Student: The target is the glutaredoxin domain-containing protein from Phaeomonas parva.

Target sequence: MNSSSRTSSGTGRSHSDSATVSDAAAVIADTPVVVFSKSYCPYCRQAKATLESLGVHYAVVELDQVEGGRQMQREVAGIVGRSSVPAVFVGGNYVGGANDGGLGGVVPLARAGKLQGMLREAGAL

Starting nanobody, numbered sequentially along the chain: QVQLVESGGGLVQAGGSLRLSCAASGYTSSIAWMGWFRQAPGKEREGVAAMHVGVGLALYADSVKGRFTISRDKGKNTVYLQMDSLKPEDTATYYCAAISPRRLLFSPDHWGQGTQVTVSS

Structure prediction before any mutation:
Amino acid sequence: MNSSSRTSSGTGRSHSDSATVSDAAAVIADTPVVVFSKSYCPYCRQAKATLESLGVHYAVVELDQVEGGRQMQREVAGIVGRSSVPAVFVGGNYVGGANDGGLGGVVPLARAGKLQGMLREAGAL
Amino acid sequence: QVQLVESGGGLVQAGGSLRLSCAASGYTSSIAWMGWFRQAPGKEREGVAAMHVGVGLALYADSVKGRFTISRDKGKNTVYLQMDSLKPEDTATYYCAAISPRRLLFSPDHWGQGTQVTVSS
């Protein structure tokens, strides 16, 4: 089902819309398909393999390698409510990780034919 | 309309360094990513490095990680590619590219004319 959450909640967030758009949000908005990944993660490899099997060209942000990757992972967690990788976005929408027990992820969405439609709307197919 | 002008190519010995520049002009407000691609004779053009213009996030092809660095002038539409520890297999024409938000990183909207990099052994 769900991947386990590793984040600890420590602070409330402001509900105000006056805050600037985070760096992760800007990248997500500007990139038709992006995978937030860690280079050593088997589930990240699975998500990538699924996208590649569909002929999709996607951007990969290796959070363990990029400058500011820890902060970016925290920002992604703030958007989707969990810090696990992979975190896959298509057309700006979170589609999950690789396979989260059928409730999300690129594997079950591809198997159901739903991912292909989302990819087409984003211009990735 | 966006125009991209590369400079800084040349001939260098293996182990040496070069710095490429790309200046963007025209309607640059729609550019989301700027990047560098390269093409050796008889090979397909391949992505080398890309930078998200607004955030400054840099992404690299595996073959150049640790040797090449993409950077920018803050407040200007200029990106650079610092190429260190050059190898003969880095020999190629290097192209600057600009990518709008609707485009995949491997399908840029705009290309420069290219600058030759030749690495001799």

Tutor: Every structure and every statement about binding here comes from computation, not from experimental measurement.

Student: What does L104Y do in the binder's CDR3?

Tutor: It underperforms the starting design in silico. L104 rests against the target's P32, H57 and A124, while the tyrosine variant cannot be placed reliably. The ring may be too bulky for the space among those loop residues.

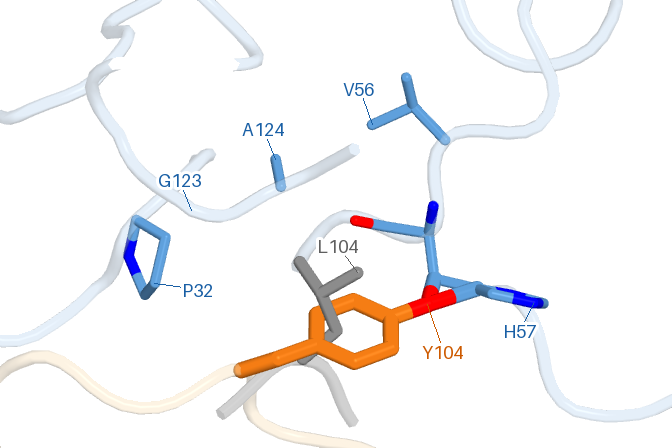
L104Y near target P32, H57 and A124, with the old side chain gray, the new one orange and target residues blue. Throughout, dashed lines are the polar contacts of just the one model drawn; only those that persist from model to model count as bonds in the text.

Student: What about L57F, in the binder's CDR2?

Tutor: That is expected to be a much weaker binder. L57 nestles against the target's V27, V61 and V66, a hydrophobic patch where a helix, a strand and a loop meet. Phenylalanine is also hydrophobic, but no dependable pose emerges, which suggests that shape matters too.

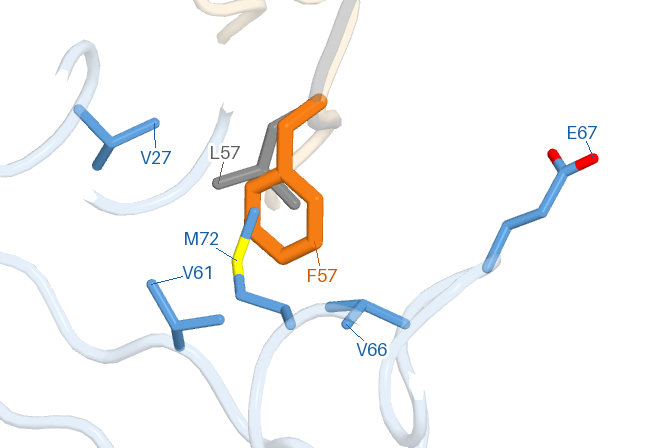
L57F laid onto the earlier design's pose, near target V27, V61 and V66.

Student: And L57V at the same position?

Tutor: It is predicted to bind far more weakly, again with an uncertain pose. Valine is shorter and branches closer to the backbone, so it may not reach across the patch as leucine does. The starting design remains the running best.

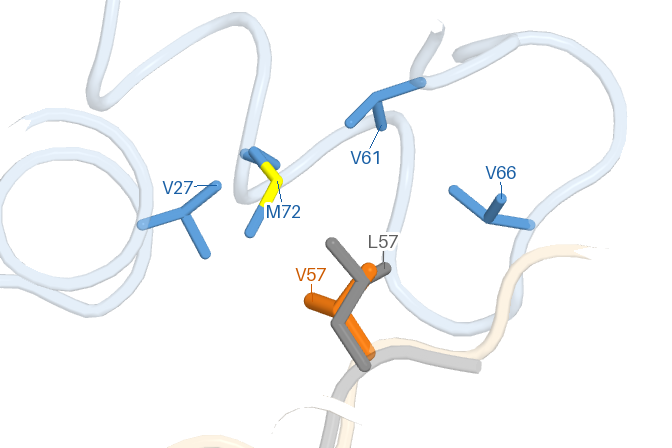
L57V near target V27, V61 and V66.

Student: How do P101V and F106D fare together in CDR3?

Tutor: The pair outperforms the start in silico. The binder's P101 leans on target D30, whereas V101 only grazes it. D106 keeps phenylalanine's contact with target H57 and adds a hydrogen bond to it. Elsewhere, binder H52 loses contact with target A26, and binder R102 gains a backbone-to-backbone hydrogen bond with D30.

Student: Which mutation is responsible?

Tutor: This step cannot separate them. Replacing proline may free the loop's backbone, and aspartate may suit a polar histidine. Both carry forward in the new running best.

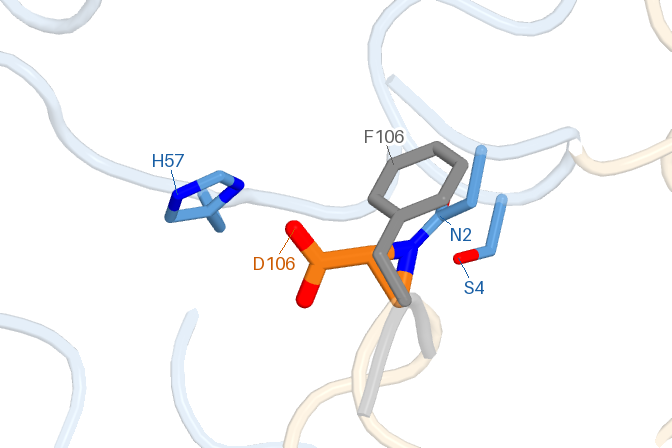
F106D near target N2, S4 and H57, with the old binder laid onto the new pose.

Student: What happens with L105F, also in CDR3?

Tutor: It underperforms the running best by a wide margin in silico. L105 only brushes the target's S4, T31 and A59. F105 makes no consistent target contact, and the binder adopts a different pose. Such light contacts hardly explain the loss, so leucine may be helping to shape the loop.

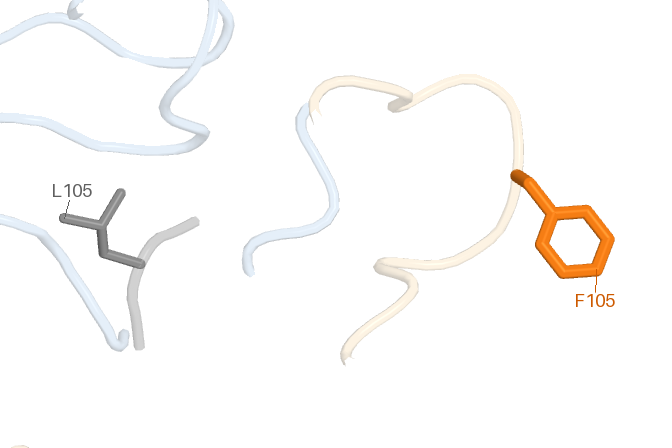
L105F, with the old binder laid onto the new pose and no target residue close enough to draw.

Student: And L105K?

Tutor: This variant is expected to be a far weaker binder. The pose shifts, leaving lysine skimming E121, A122 and G123 near the target's C-terminus. The binder's V55 and L57 both lose target V27, and the R102 backbone bond to D30 disappears. A charge here seems to unsettle contacts as far away as CDR2.

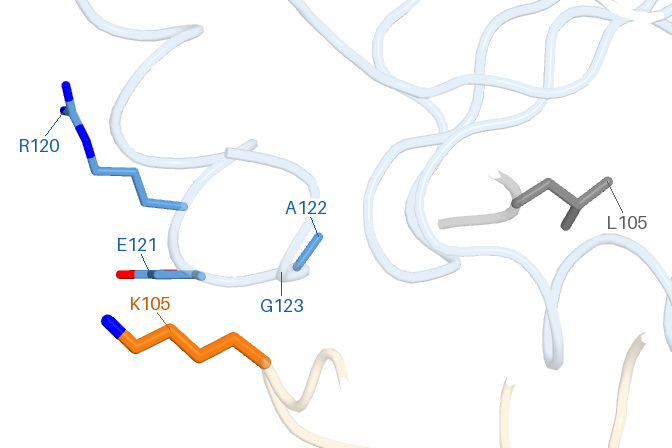
L105K near target E121, A122 and G123, with the old binder laid onto the new pose.

Student: What does D106G do?

Tutor: It is predicted to bind much more weakly. Glycine gives up the contact and hydrogen bond with target H57 and, in a shifted pose, merely brushes P32 and A122 to A124. Binder L59 gains target V60, but L104 leaves P32 and A124, and R102 loses its bond to D30. A side chain against H57 probably helps hold CDR3 in position.

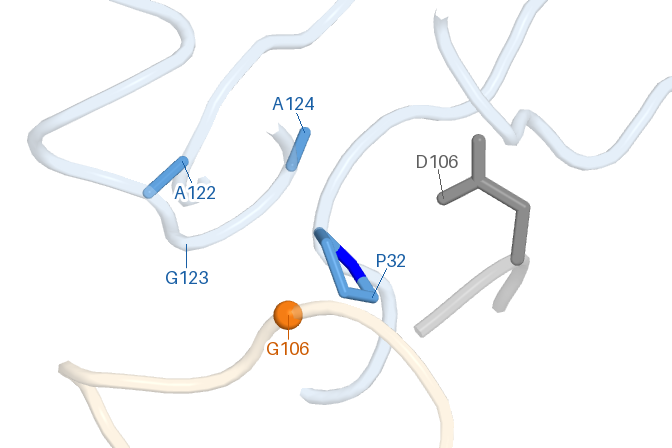
D106G near target P32, A122, G123 and A124, with the old binder laid onto the new pose.

Student: How about L59Y in the binder's CDR2?

Tutor: In silico, it underperforms heavily. L59 touches target V61 in the starting design and T7 in the running best. With tyrosine there is no trustworthy pose, so crowding by the larger ring is only a guess.

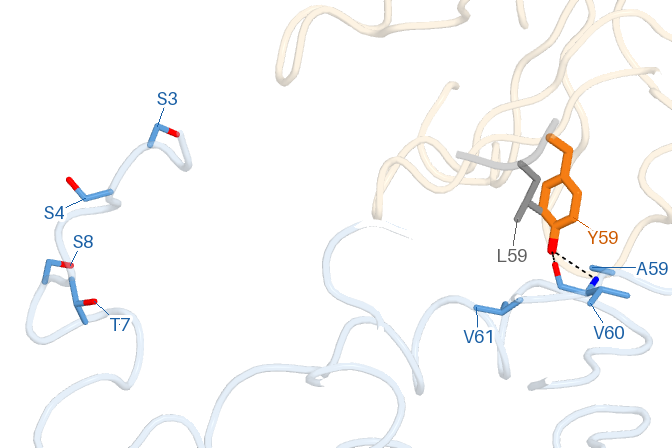
L59Y near target T7, A59, V60 and V61.

Student: And L59E?

Tutor: It too is expected to be a much weaker binder. The pose shifts, and E59 trades T7 for the target's strand, contacting A59 and V60 and hydrogen bonding to the V60 backbone. Binder W33 also picks up target A59. These gains do not explain the result, though shielding a charge from water may cost more than the bond returns.

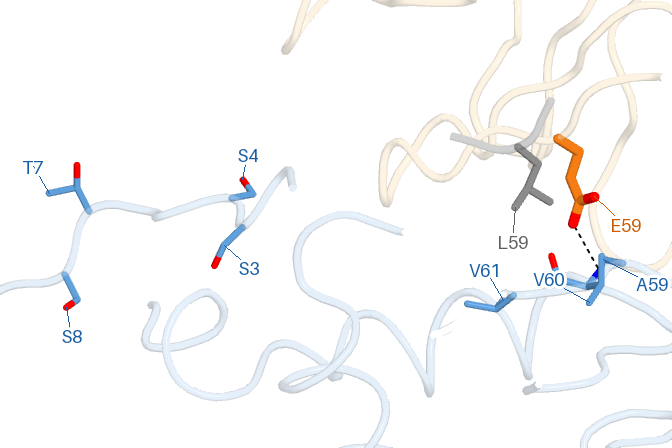
L59E near target T7, A59, V60 and V61.

Student: What about R102K in CDR3?

Tutor: It is predicted to bind about as tightly as the running best. The pose shifts, but K102 keeps the hydrogen bond with target D30. That bond joins two backbones, which plausibly explains why exchanging positive side chains matters little. R102 stays.

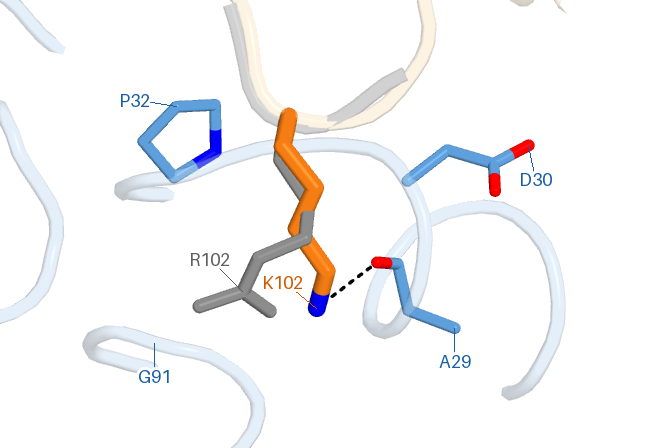
R102K near target A29, D30 and P32.

Student: What if L105G and D106Y come together?

Tutor: The combination underperforms in silico. Neither new residue holds a stable target contact, so leucine's light touches and aspartate's bond to H57 are gone. As the pose shifts, binder L104 loses target P32 and A124, and R102 loses its D30 bond. CDR3 appears to slip, but this step cannot assign that to either mutation.

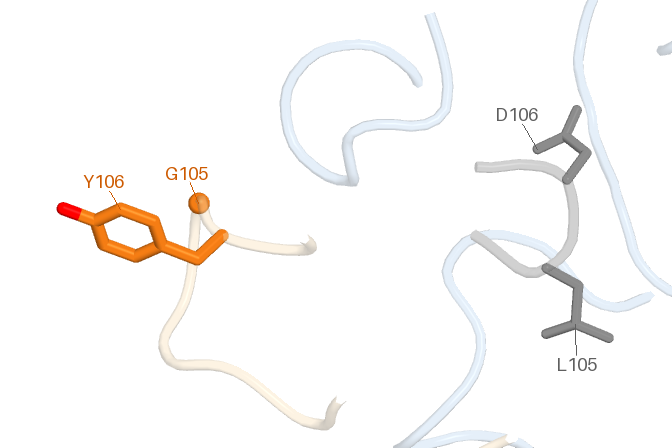
L105G and D106Y, with the old binder laid onto the new pose and no target residue close enough to draw.

Student: How does V101K fare?

Tutor: It is predicted to bind more tightly and becomes the running best. Where valine only grazes target D30, lysine lies against it in a shifted pose. Its length and positive charge plausibly suit that acidic helix residue, although the modelled contact is packing, with no salt bridge identified.

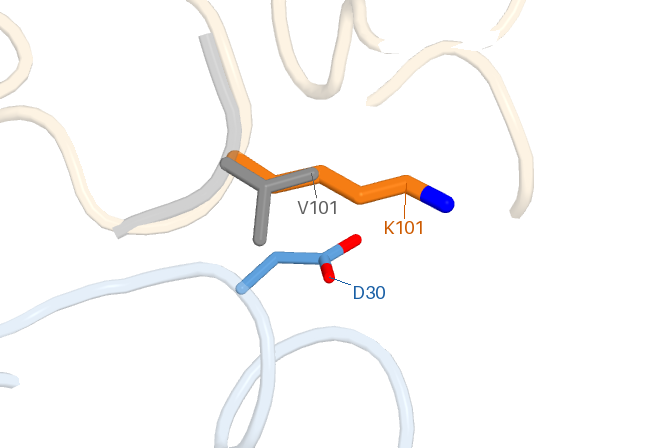
V101K beside target D30.

Student: What does L104Q do?

Tutor: It performs about level with the running best in silico. With a shift in pose, glutamine keeps leucine's contacts with target P32 and A124 and exchanges packing against H57 for a hydrogen bond to its backbone. Taken with the tyrosine result, this suggests that size matters more than polarity here. L104 is retained.

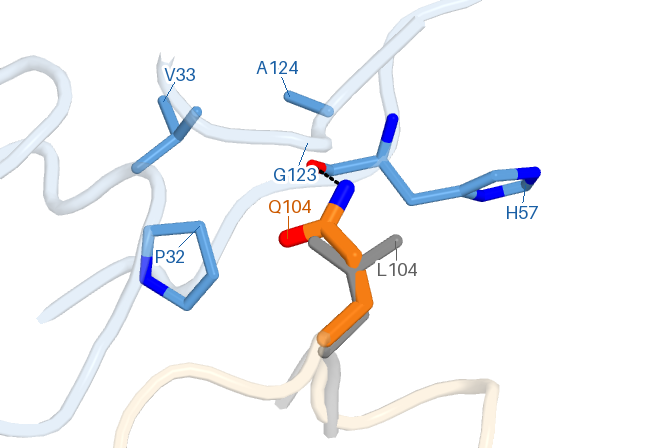
L104Q near target P32, H57 and A124.

Student: And K101G?

Tutor: That is expected to be a far weaker binder. Glycine makes only faint contact with target D30, and neighbouring R102 loses its backbone bond to it. Valine's contact is faint too, yet that bond survives, so glycine's flexibility may be as much of a problem as the missing lysine.

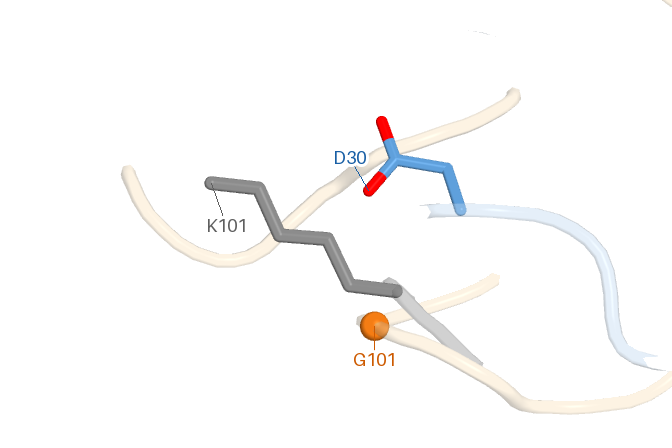
K101G beside target D30.

Student: What happens with L57G?

Tutor: It is predicted to bind far more weakly, and its placement is unreliable. Glycine has no side chain to cover the target's V27, V61 and V66. Alongside phenylalanine and valine, it points to a patch that closely matches leucine's size and shape.

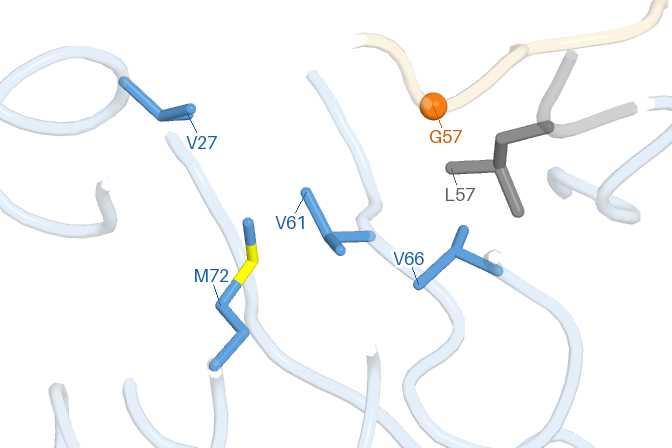
L57G near target V27, V61 and V66.

Student: How about D106N?

Tutor: It outperforms the running best in silico and takes its place. The pose shifts, and asparagine stays against target H57 without aspartate's hydrogen bond, so that bond is evidently dispensable. The contacts do not explain the gain. Perhaps a neutral residue of similar size sits more comfortably near this acidic stretch of the target's surface.

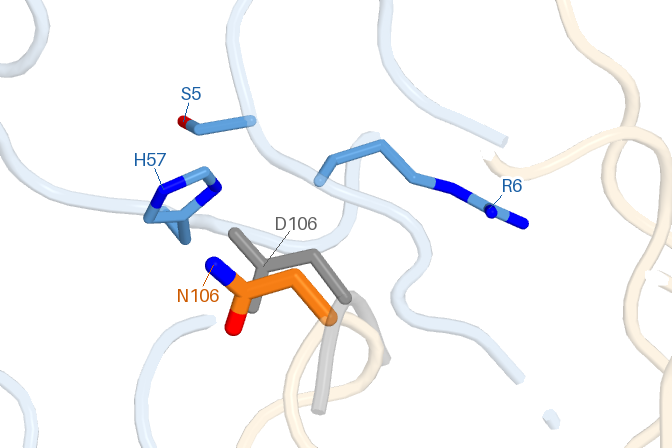
D106N near target S5, R6 and H57.

Student: And L105G on its own?

Tutor: It is expected to be a much weaker binder. L105 only grazes target T31 here. In a shifted pose, G105 forms a backbone-to-backbone hydrogen bond with target A122, binder L104 also reaches A122, and N106 meets P32 and bonds to the V33 backbone. However, binder W33 loses V27, K101 leaves D30, and the R102 bond to D30 breaks. The new contacts apparently cannot replace that hold on the helix, which again suggests that leucine positions the loop.

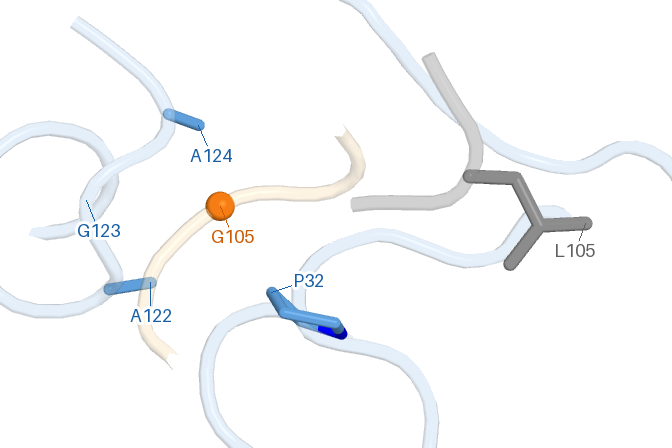
L105G near target P32, A122, G123 and A124, with the old binder laid onto the new pose.

Student: Which design comes out best overall?

Tutor: The one from the D106N step, which differs from the start by P101K and F106N. It is predicted to bind far more tightly than the start, and its interface is modelled with confidence.

Final sequence: QVQLVESGGGLVQAGGSLRLSCAASGYTSSIAWMGWFRQAPGKEREGVAAMHVGVGLALYADSVKGRFTISRDKGKNTVYLQMDSLKPEDTATYYCAAISKRRLLNSPDHWGQGTQVTVSS

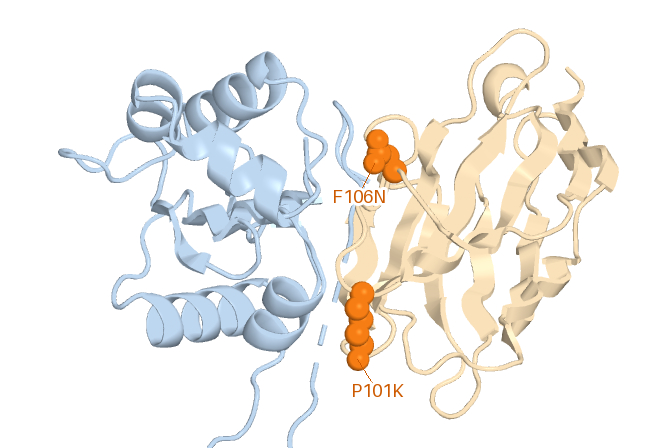
The final complex, with the target pale blue, the binder pale orange and side chains that differ from the start as orange spheres.

Student: So what does this target want from a binder?

Tutor: The predictions favor a firm hold on the target's helix around V27 and D30. D30 is met by the binder's A32, H52, K101 and R102, with hydrogen bonds from H52 and the R102 backbone. Lysine is the preferred residue among those tried at 101, while arginine or lysine serves at 102. Binder W33, H52 and V55 lie against V27, W33 bonds to target T31, and framework K65 bonds to target Q65, though these binder positions are never varied.

In CDR2, the predictions favor leucine at 57 for the target's V27, V61 and V66, and leucine at 59 beside V61. In CDR3, they favor a medium-sized leucine or glutamine at 104 for target P32, H57 and A124, leucine at 105 despite its sparse contacts, and a compact, neutral asparagine at 106 against H57.

They disfavor aromatic rings at binder positions 57, 59, 104 and 105, valine at 57, glutamate at 59, lysine at 105, and glycine at 57, 101, 105 or 106. New hydrogen bonds alone are a poor guide, and every variant that loses the backbone bond to D30 is predicted to bind more weakly.